# An antibody Fv against a ribonuclease P protein

Our target is the protein component of ribonuclease P from Planctomycetota: MNDTIHTNTSLKKEQRLRKRKDFEKVFEEGTVFRCKNLNAYVLPNSLDFSRIGLVTGKKVGHAVERNRIRRLLRECFRLNKALLGPGLDVVLVAKKGFPTTFSGAEEEFKRLIGRLKIQRKSG

Our starting binder is this antibody Fv: VH: EVQLQQSGAELVKPGASVKLSCKASGYTDDSYIIYWVKQRPGQGPEWIGEINPEFGYTKFNEKFKSKATLTVDKSSSTAYIQLSSLTSEDSAVYYCSSTGDEDTSSDAMFYWGQGTTLTVSS VL: DVVMTQTPKFLLVSAGDRVTITCKASQSVFEELAWYQQKPGQSPKLLIYYVSTRNTGVPDRFTGSGYGTDFTFTISAVQAEDLAVYFCQQDFIEPMTFGGGTKLEIK

Here is the predicted structure of the unmutated complex.
Amino acid sequence: MNDTIHTNTSLKKEQRLRKRKDFEKVFEEGTVFRCKNLNAYVLPNSLDFSRIGLVTGKKVGHAVERNRIRRLLRECFRLNKALLGPGLDVVLVAKKGFPTTFSGAEEEFKRLIGRLKIQRKSG
Amino acid sequence: EVQLQQSGAELVKPGASVKLSCKASGYTDDSYIIYWVKQRPGQGPEWIGEINPEFGYTKFNEKFKSKATLTVDKSSSTAYIQLSSLTSEDSAVYYCSSTGDEDTSSDAMFYWGQGTTLTVSS
Amino acid sequence: DVVMTQTPKFLLVSAGDRVTITCKASQSVFEELAWYQQKPGQSPKLLIYYVSTRNTGVPDRFTGSGYGTDFTFTISAVQAEDLAVYFCQQDFIEPMTFGGGTKLEIK
Repeated sequence: MNDTIHTNTSLKKEQRLRKRKDFEKVFEEGTVFRCKNLNAYVLPNSLDFSRIGLVTGKKVGHAVERNRIRRLLRECFRLNKALLGPGLDVVLVAKKGFPTTFSGAEEEFKRLIGRLKIQRKSG
Repeated sequence: EVQLQQSGAELVKPGASVKLSCKASGYTDDSYIIYWVKQRPGQGPEWIGEINPEFGYTKFNEKFKSKATLTVDKSSSTAYIQLSSLTSEDSAVYYCSSTGDEDTSSDAMFYWGQGTTLTVSS
Repeated sequence: DVVMTQTPKFLLVSAGDRVTITCKASQSVFEELAWYQQKPGQSPKLLIYYVSTRNTGVPDRFTGSGYGTDFTFTISAVQAEDLAVYFCQQDFIEPMTFGGGTKLEIK
């Protein structure tokens, strides 16, 4: 049996950006990191955990496809939030061409997170 | 066919303000970003900032944050940059540019206006 | 800010020559790099994005390569109409920044 290090994979309500004004603040004040299929808007917060907001642009697809992509990204965050670390409000914007499989979505998510961690160390 | 048409050349005095326009046409929806770029002779372009009508935000290069104000009038599909407290250092060609059509995910500057020459002289 | 350093600043070549322009970023921008052409008296025109993807209508003689901090733009056989200033630009992180440009002249 794996006694592994407890990676908290639950997604608590307070770990989600929910209010319109919270999204607006991250868009306006956050730093934009652009990737091929996914952009991130990142704003430091004063919490000991990070929060996530998920957005799909109009060009991503119809409502069913957009909802699937939001679910995939939510699952990616839930399973991998320890990689992001604490203290950030992050809005992820999926772009046209974002994968509709979990493995593809997770690859893109981890790629973005890796880039964000490199920038935090540099800066 | 996407087109960005900018307002004509401006000659203004130091200390004044000016508002330059960029009329967008040929887009299918409001899911594009409008960029503003400054270019002085013999120099590389400088990104001033952007306005995103889809998500309702503006962002600025910190160098220009106190100098420039970006707005958009959705009813006329016209973006504006207002430059305040003008000095000779603000003399340049100002471009608007935008992201591409709906078939690309790149945020590169696919379309460019013709530029507006701003001259600030005493 | 990410500083984009272009070399060379000037090139004088003959038609048919191969031209190579380099662009170095002060920190990794991964594959978020574009190349623009600005002919005299004109606004810039996007040639290449994502390092190596040609924009619609851009001839095959224009190519790009690189990743991270070191990027190369090549014109395989220069033509008279290629007289222009060429700029690289990163759009990975704000502010978006451009190289200082490379002026290409044809004999």

Binder residues carry HC or LC, for heavy or light chain, and are numbered sequentially along each chain. Residues without a prefix belong to the target.

The site is rich in positive charge. Arg34 lies on a strand with Val32 and Phe33, while Lys36, Lys95 and Lys96 sit in loops, and Lys58, Lys59 and Arg115 in helices. Phe27, Val55 and Val93 offer a nonpolar patch.

Every structure and outcome we discuss is a model's prediction, untested by experiment. We compare each design with the best so far, which we call the reference.

## The loops facing Lys36 and Lys96

We begin with LC Glu32Phe. The glutamate, in CDR1, lies against Arg34 and Cys35 and hydrogen-bonds to the Lys36 backbone. Predicted affinity declines from the reference, and the model cannot place the binder reliably. A nonpolar ring probably suits this charged spot poorly.

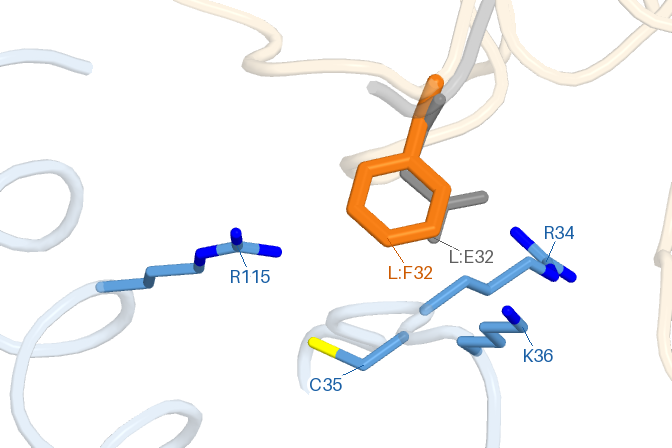
LC Glu32Phe near Arg34, Cys35, Lys36 and Arg115, with the old side chain gray, the new one orange and target residues blue. In every panel, a dashed line is a polar contact in that particular model; the text goes by what most predictions agree on, which may be fewer bonds.

Next comes HC Thr104Pro, at a CDR3 threonine with no lasting target contact. Once this replacement is made, the predicted interaction is strengthened, so it enters the reference. Proline rests against Lys59 and Lys96, and HC Asp29 gains a salt bridge to Lys59, although HC Asp101 loses its backbone hydrogen bond there and HC Ser105 its packing on Lys95. The ring may stiffen the loop while meeting the lysines' hydrocarbon stems.

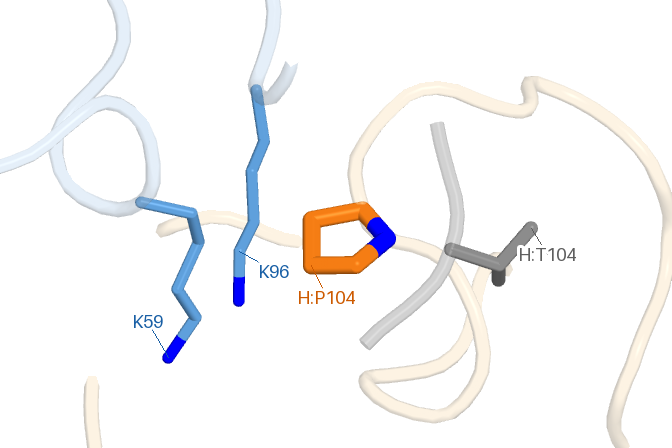
HC Thr104Pro with Lys59 and Lys96.

## HC CDR2 and the rim of the site

HC Tyr57Phe removes a hydroxyl from a residue that contacts Phe27, Glu28 and Tyr41 and hydrogen-bonds to that tyrosine. Scoring suggests much poorer binding, and no dependable binding geometry emerges. Since the ring remains, we infer that the hydroxyl matters.

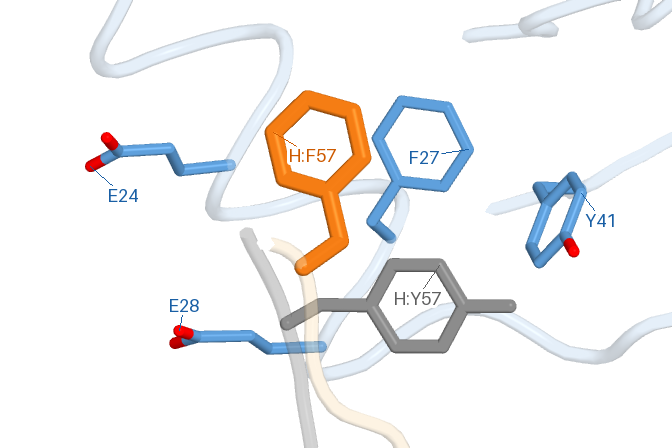
HC Tyr57Phe with Glu24, Phe27, Glu28 and Tyr41.

Now we pair HC Thr58Lys with HC Glu102Asp. At this stage the threonine only grazes Glu28, and the glutamate has no persistent partner. Together the replacements strengthen predicted binding, and we keep both. Lysine still only grazes Glu28 and aspartate finds no partner, so the contacts do not explain the gain.

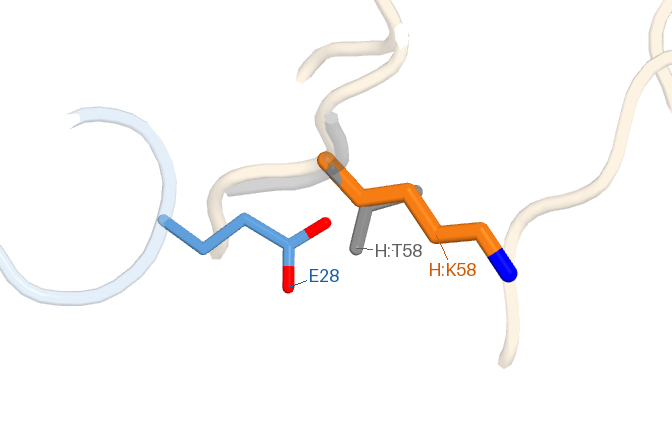
HC Thr58Lys beside Glu28.

The next design combines HC Lys58Arg, at that same glancing contact, with HC Ser105Asp, in CDR3, where the serine's backbone hydrogen-bonds to Lys95. The predicted effect on binding is strongly negative. HC Arg58 makes a backbone hydrogen bond to Glu28, and HC Asp105 trades Lys95 for Lys36. Despite some new contacts elsewhere, HC Thr28, HC Asp29 and HC Pro104 all let go of Lys59. That rearrangement may be the cost, but we cannot assign it to either replacement.

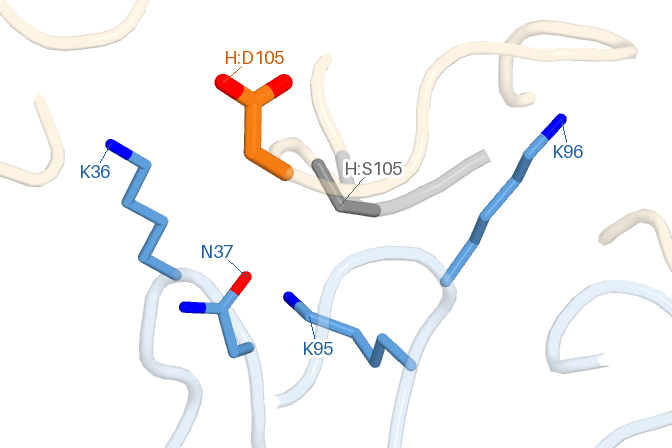
HC Ser105Asp with Lys36, Asn37, Lys95 and Lys96.

LC Tyr50Leu changes a CDR2 ring that leans on Lys36. Computed affinity falls below the reference. Leucine keeps no regular contact, presumably because it lacks the reach and flat face that tyrosine offers a lysine.

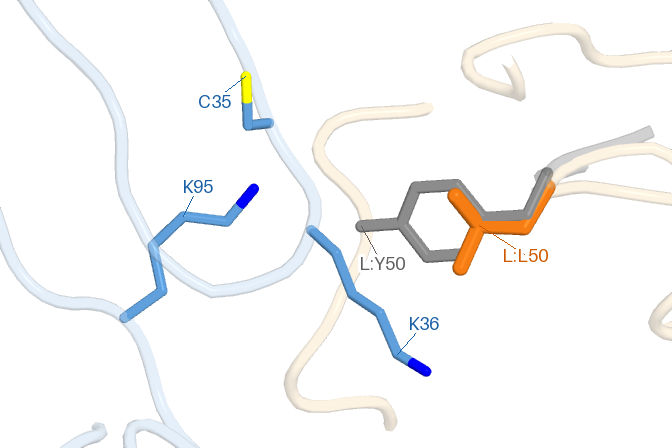
LC Tyr50Leu with Cys35, Lys36 and Lys95.

## Lys59 and the aromatic contacts

Consider HC Phe55Asn with HC Asp101Asn. The phenylalanine covers Phe27, Val55, Gly57 and Val93, and the aspartate now forms a salt bridge with Lys59. With both replaced, the modelled interaction is undermined. Neither asparagine holds on to the target, and HC Asp29 and HC Asp30 lose their salt bridges to Lys59 and Lys58, despite new backbone hydrogen bonds elsewhere. Uncovering the nonpolar patch is a plausible cause, though this design does not isolate it.

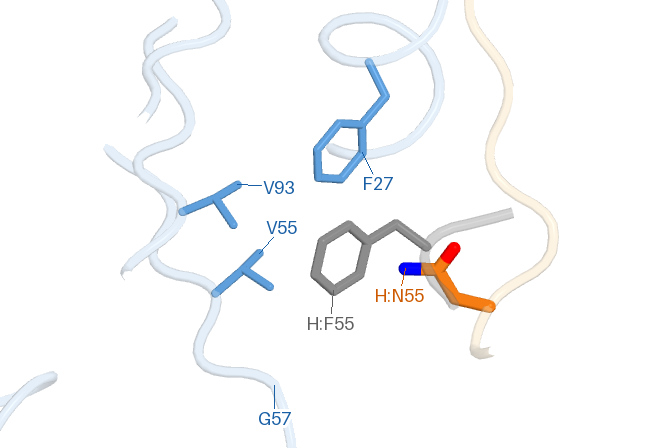
HC Phe55Asn with Phe27, Val55, Gly57 and Val93.

We return to the partners of Lys95 and Lys36 with HC Ser105Leu and LC Tyr50Phe, respectively. Scoring the pair suggests far weaker binding, and the binder's position becomes uncertain. Leucine might crowd the loop, or the tyrosine hydroxyl might be missed.

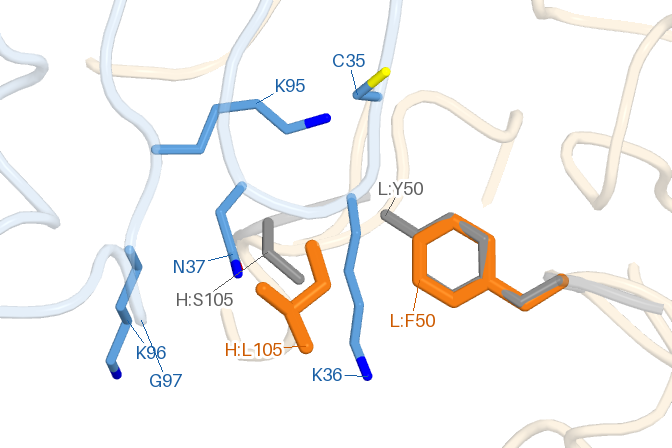
HC Ser105Leu and LC Tyr50Phe with Lys36, Asn37, Lys95 and Lys96.

HC Asp101Phe, on its own, swaps the salt bridge with Lys59 for an aromatic ring. This replacement weakens predicted binding. The ring merely brushes Lys59, and HC Thr28 and HC Asp29 lose their bonds to that lysine. Its bulk may disturb this polar cluster.

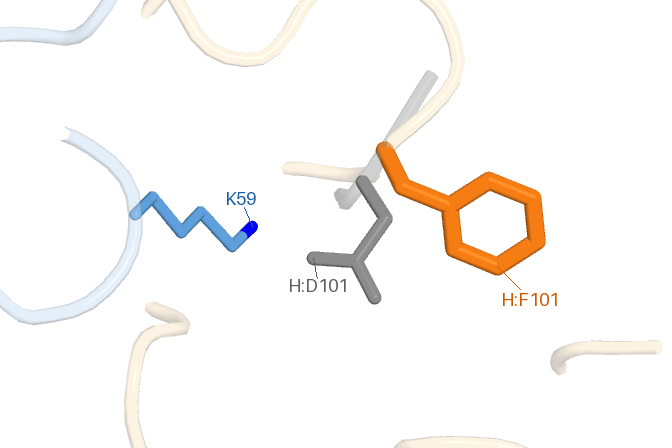
HC Asp101Phe beside Lys59.

Then we have HC Ser31Phe with LC Phe30Leu, one in each CDR1. The serine sits against Lys58 and Lys59, and the phenylalanine against Arg115. The computed effect on binding is sharply negative, leaving no trustworthy arrangement to inspect. Crowding near the lysines or losing the ring beside the arginine could each be responsible.

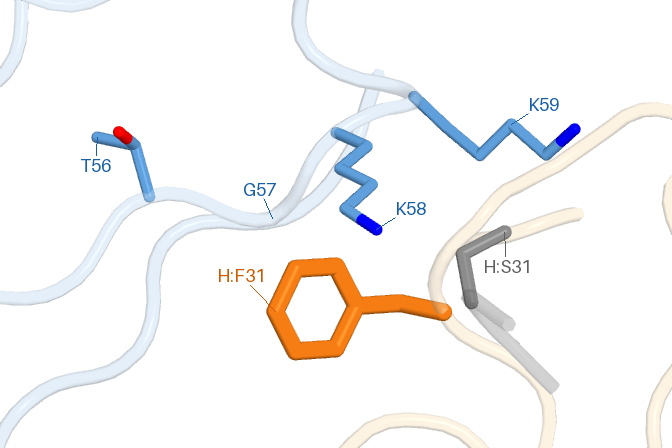
HC Ser31Phe, laid onto the earlier design's pose, with Thr56, Gly57, Lys58 and Lys59.

HC Asp101Gly again removes the Lys59 salt bridge, this time alongside LC Phe92Val. That CDR3 phenylalanine contacts Phe33 and Arg115 and pairs its backbone with that of Arg34. Predicted affinity drops far below the reference, and the model settles on no convincing complex. Valine may be too small to span those partners, though glycine could also loosen the HC loop.

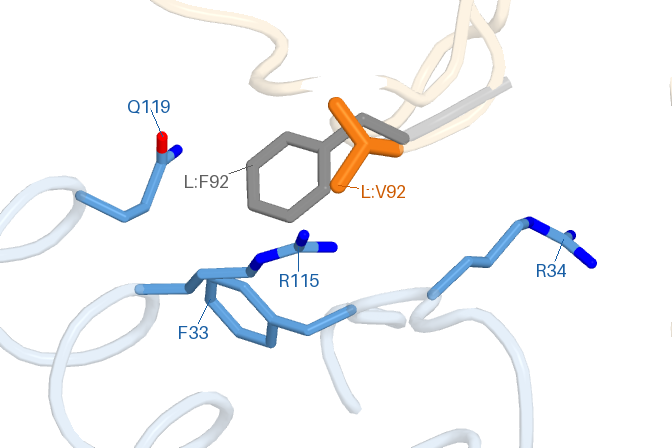
LC Phe92Val with Phe33, Arg34, Arg115 and Gln119.

## The CDR3 loops, from Arg34 to Lys59

LC Met96Trp enlarges a CDR3 residue that touches Arg34. Once it is made, the predicted interaction is strengthened, and this design becomes the reference. Tryptophan reaches both Val32 and Arg34. HC Tyr35 also gains a hydrogen bond to Arg34, and LC Glu94 a backbone pairing with Val32. The broad ring probably fills the space better and offers the arginine an aromatic face.

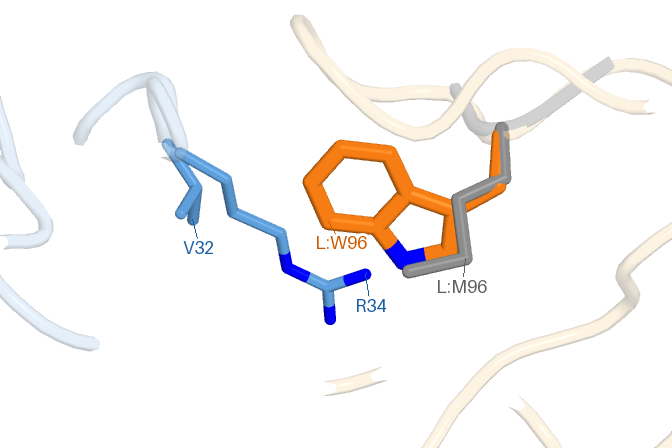
LC Met96Trp with Val32 and Arg34.

HC Asp101Ser puts a small polar residue in place of the Lys59 salt bridge. Scoring suggests essentially unchanged binding, so the reference stands. Serine scarcely reaches Lys59, HC Asp29 loses its bridge too, and HC Ser31 slips off Lys58. The charge therefore looks dispensable, and the earlier trouble with phenylalanine more likely reflects size or nonpolar character.

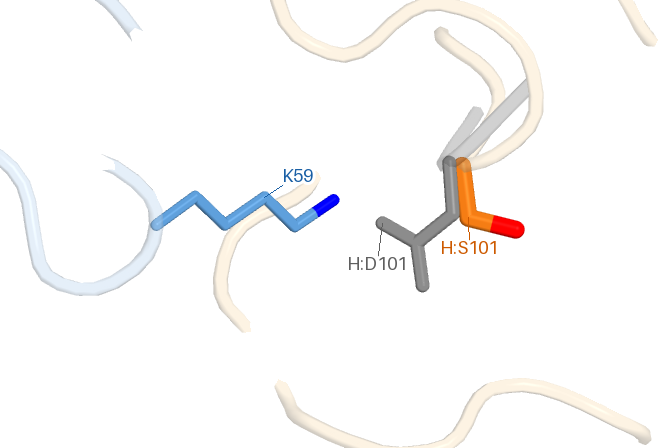
HC Asp101Ser beside Lys59.

Now take LC Asn55His with LC Glu94Ser. The asparagine, in CDR2, makes no sustained target contact, while the glutamate rests on Val32 and hydrogen-bonds to its backbone. The pair strengthens predicted binding, and both are carried forward. Histidine stays unengaged and serine preserves the Val32 contacts. Elsewhere, LC Asp91 gains a salt bridge to Arg34, while HC Ser31 loses touch with Lys58. The new bridge may explain the gain, but neither replacement can claim it alone.

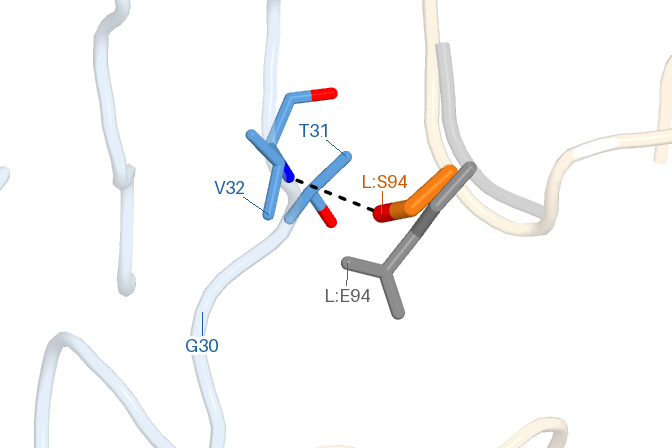
LC Glu94Ser with Gly30, Thr31 and Val32.

LC Asp91Glu lengthens the acid in that bridge to Arg34. The predicted effect on binding is about neutral, and we retain aspartate. Glutamate makes only marginal contact with Arg34, so this bridge seems inessential, which weakens our explanation of the previous gain.

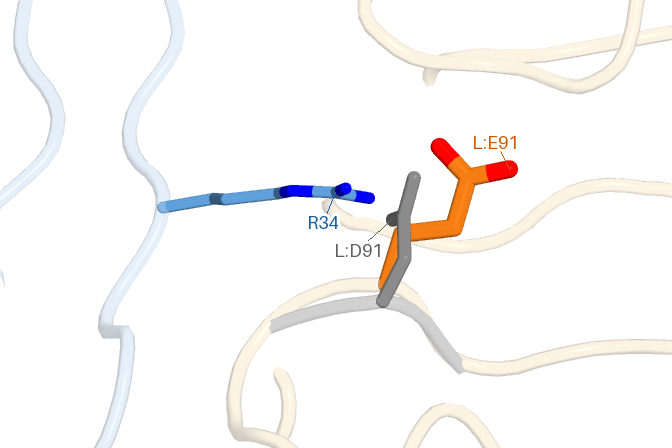
LC Asp91Glu beside Arg34.

## The whole interface

The best design carries HC Thr58Lys, HC Glu102Asp and HC Thr104Pro, together with LC Asn55His, LC Glu94Ser and LC Met96Trp. It is predicted to bind far better than the start, with a confidently modelled interface.

Here is its sequence: VH: EVQLQQSGAELVKPGASVKLSCKASGYTDDSYIIYWVKQRPGQGPEWIGEINPEFGYKKFNEKFKSKATLTVDKSSSTAYIQLSSLTSEDSAVYYCSSTGDDDPSSDAMFYWGQGTTLTVSS VL: DVVMTQTPKFLLVSAGDRVTITCKASQSVFEELAWYQQKPGQSPKLLIYYVSTRHTGVPDRFTGSGYGTDFTFTISAVQAEDLAVYFCQQDFISPWTFGGGTKLEIK

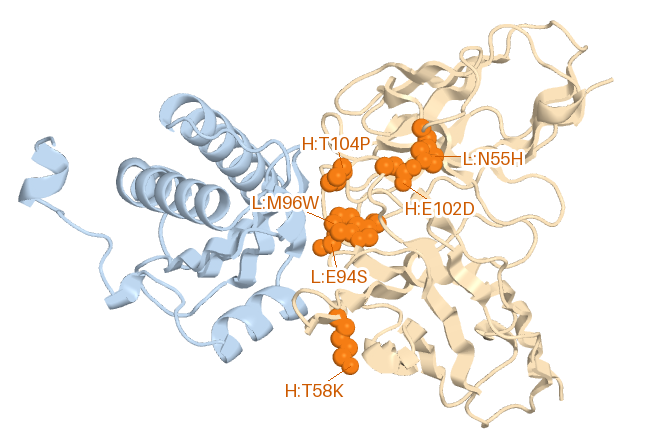
The final complex, with the target pale blue, the binder pale orange and side chains that differ from the start as orange spheres.

So what does this target want? The predictions favor acids among its basic residues, including HC Asp107 between Arg34 and Lys95, HC Asp29 and HC Asp30 at Lys59 and Lys58, and LC Glu32 beside Arg34. Of these, only LC Glu32 is probed directly. Not every salt bridge is needed, since HC position 101 accepts serine and LC position 91 glutamate.

They also favor rings in particular places: HC Pro104 between Lys59 and Lys96, LC Trp96 over Val32 and Arg34, LC Tyr50 against Lys36, and HC Tyr57, hydroxyl included, by Phe27 and Glu28. Keeping HC Phe55, LC Phe30, LC Phe92, HC Ser31 and HC Ser105 looks prudent, though that evidence comes only from paired replacements.

Finally, the predictions argue against phenylalanine at LC position 32 or HC position 101, where a bulky nonpolar group meets a charged surface.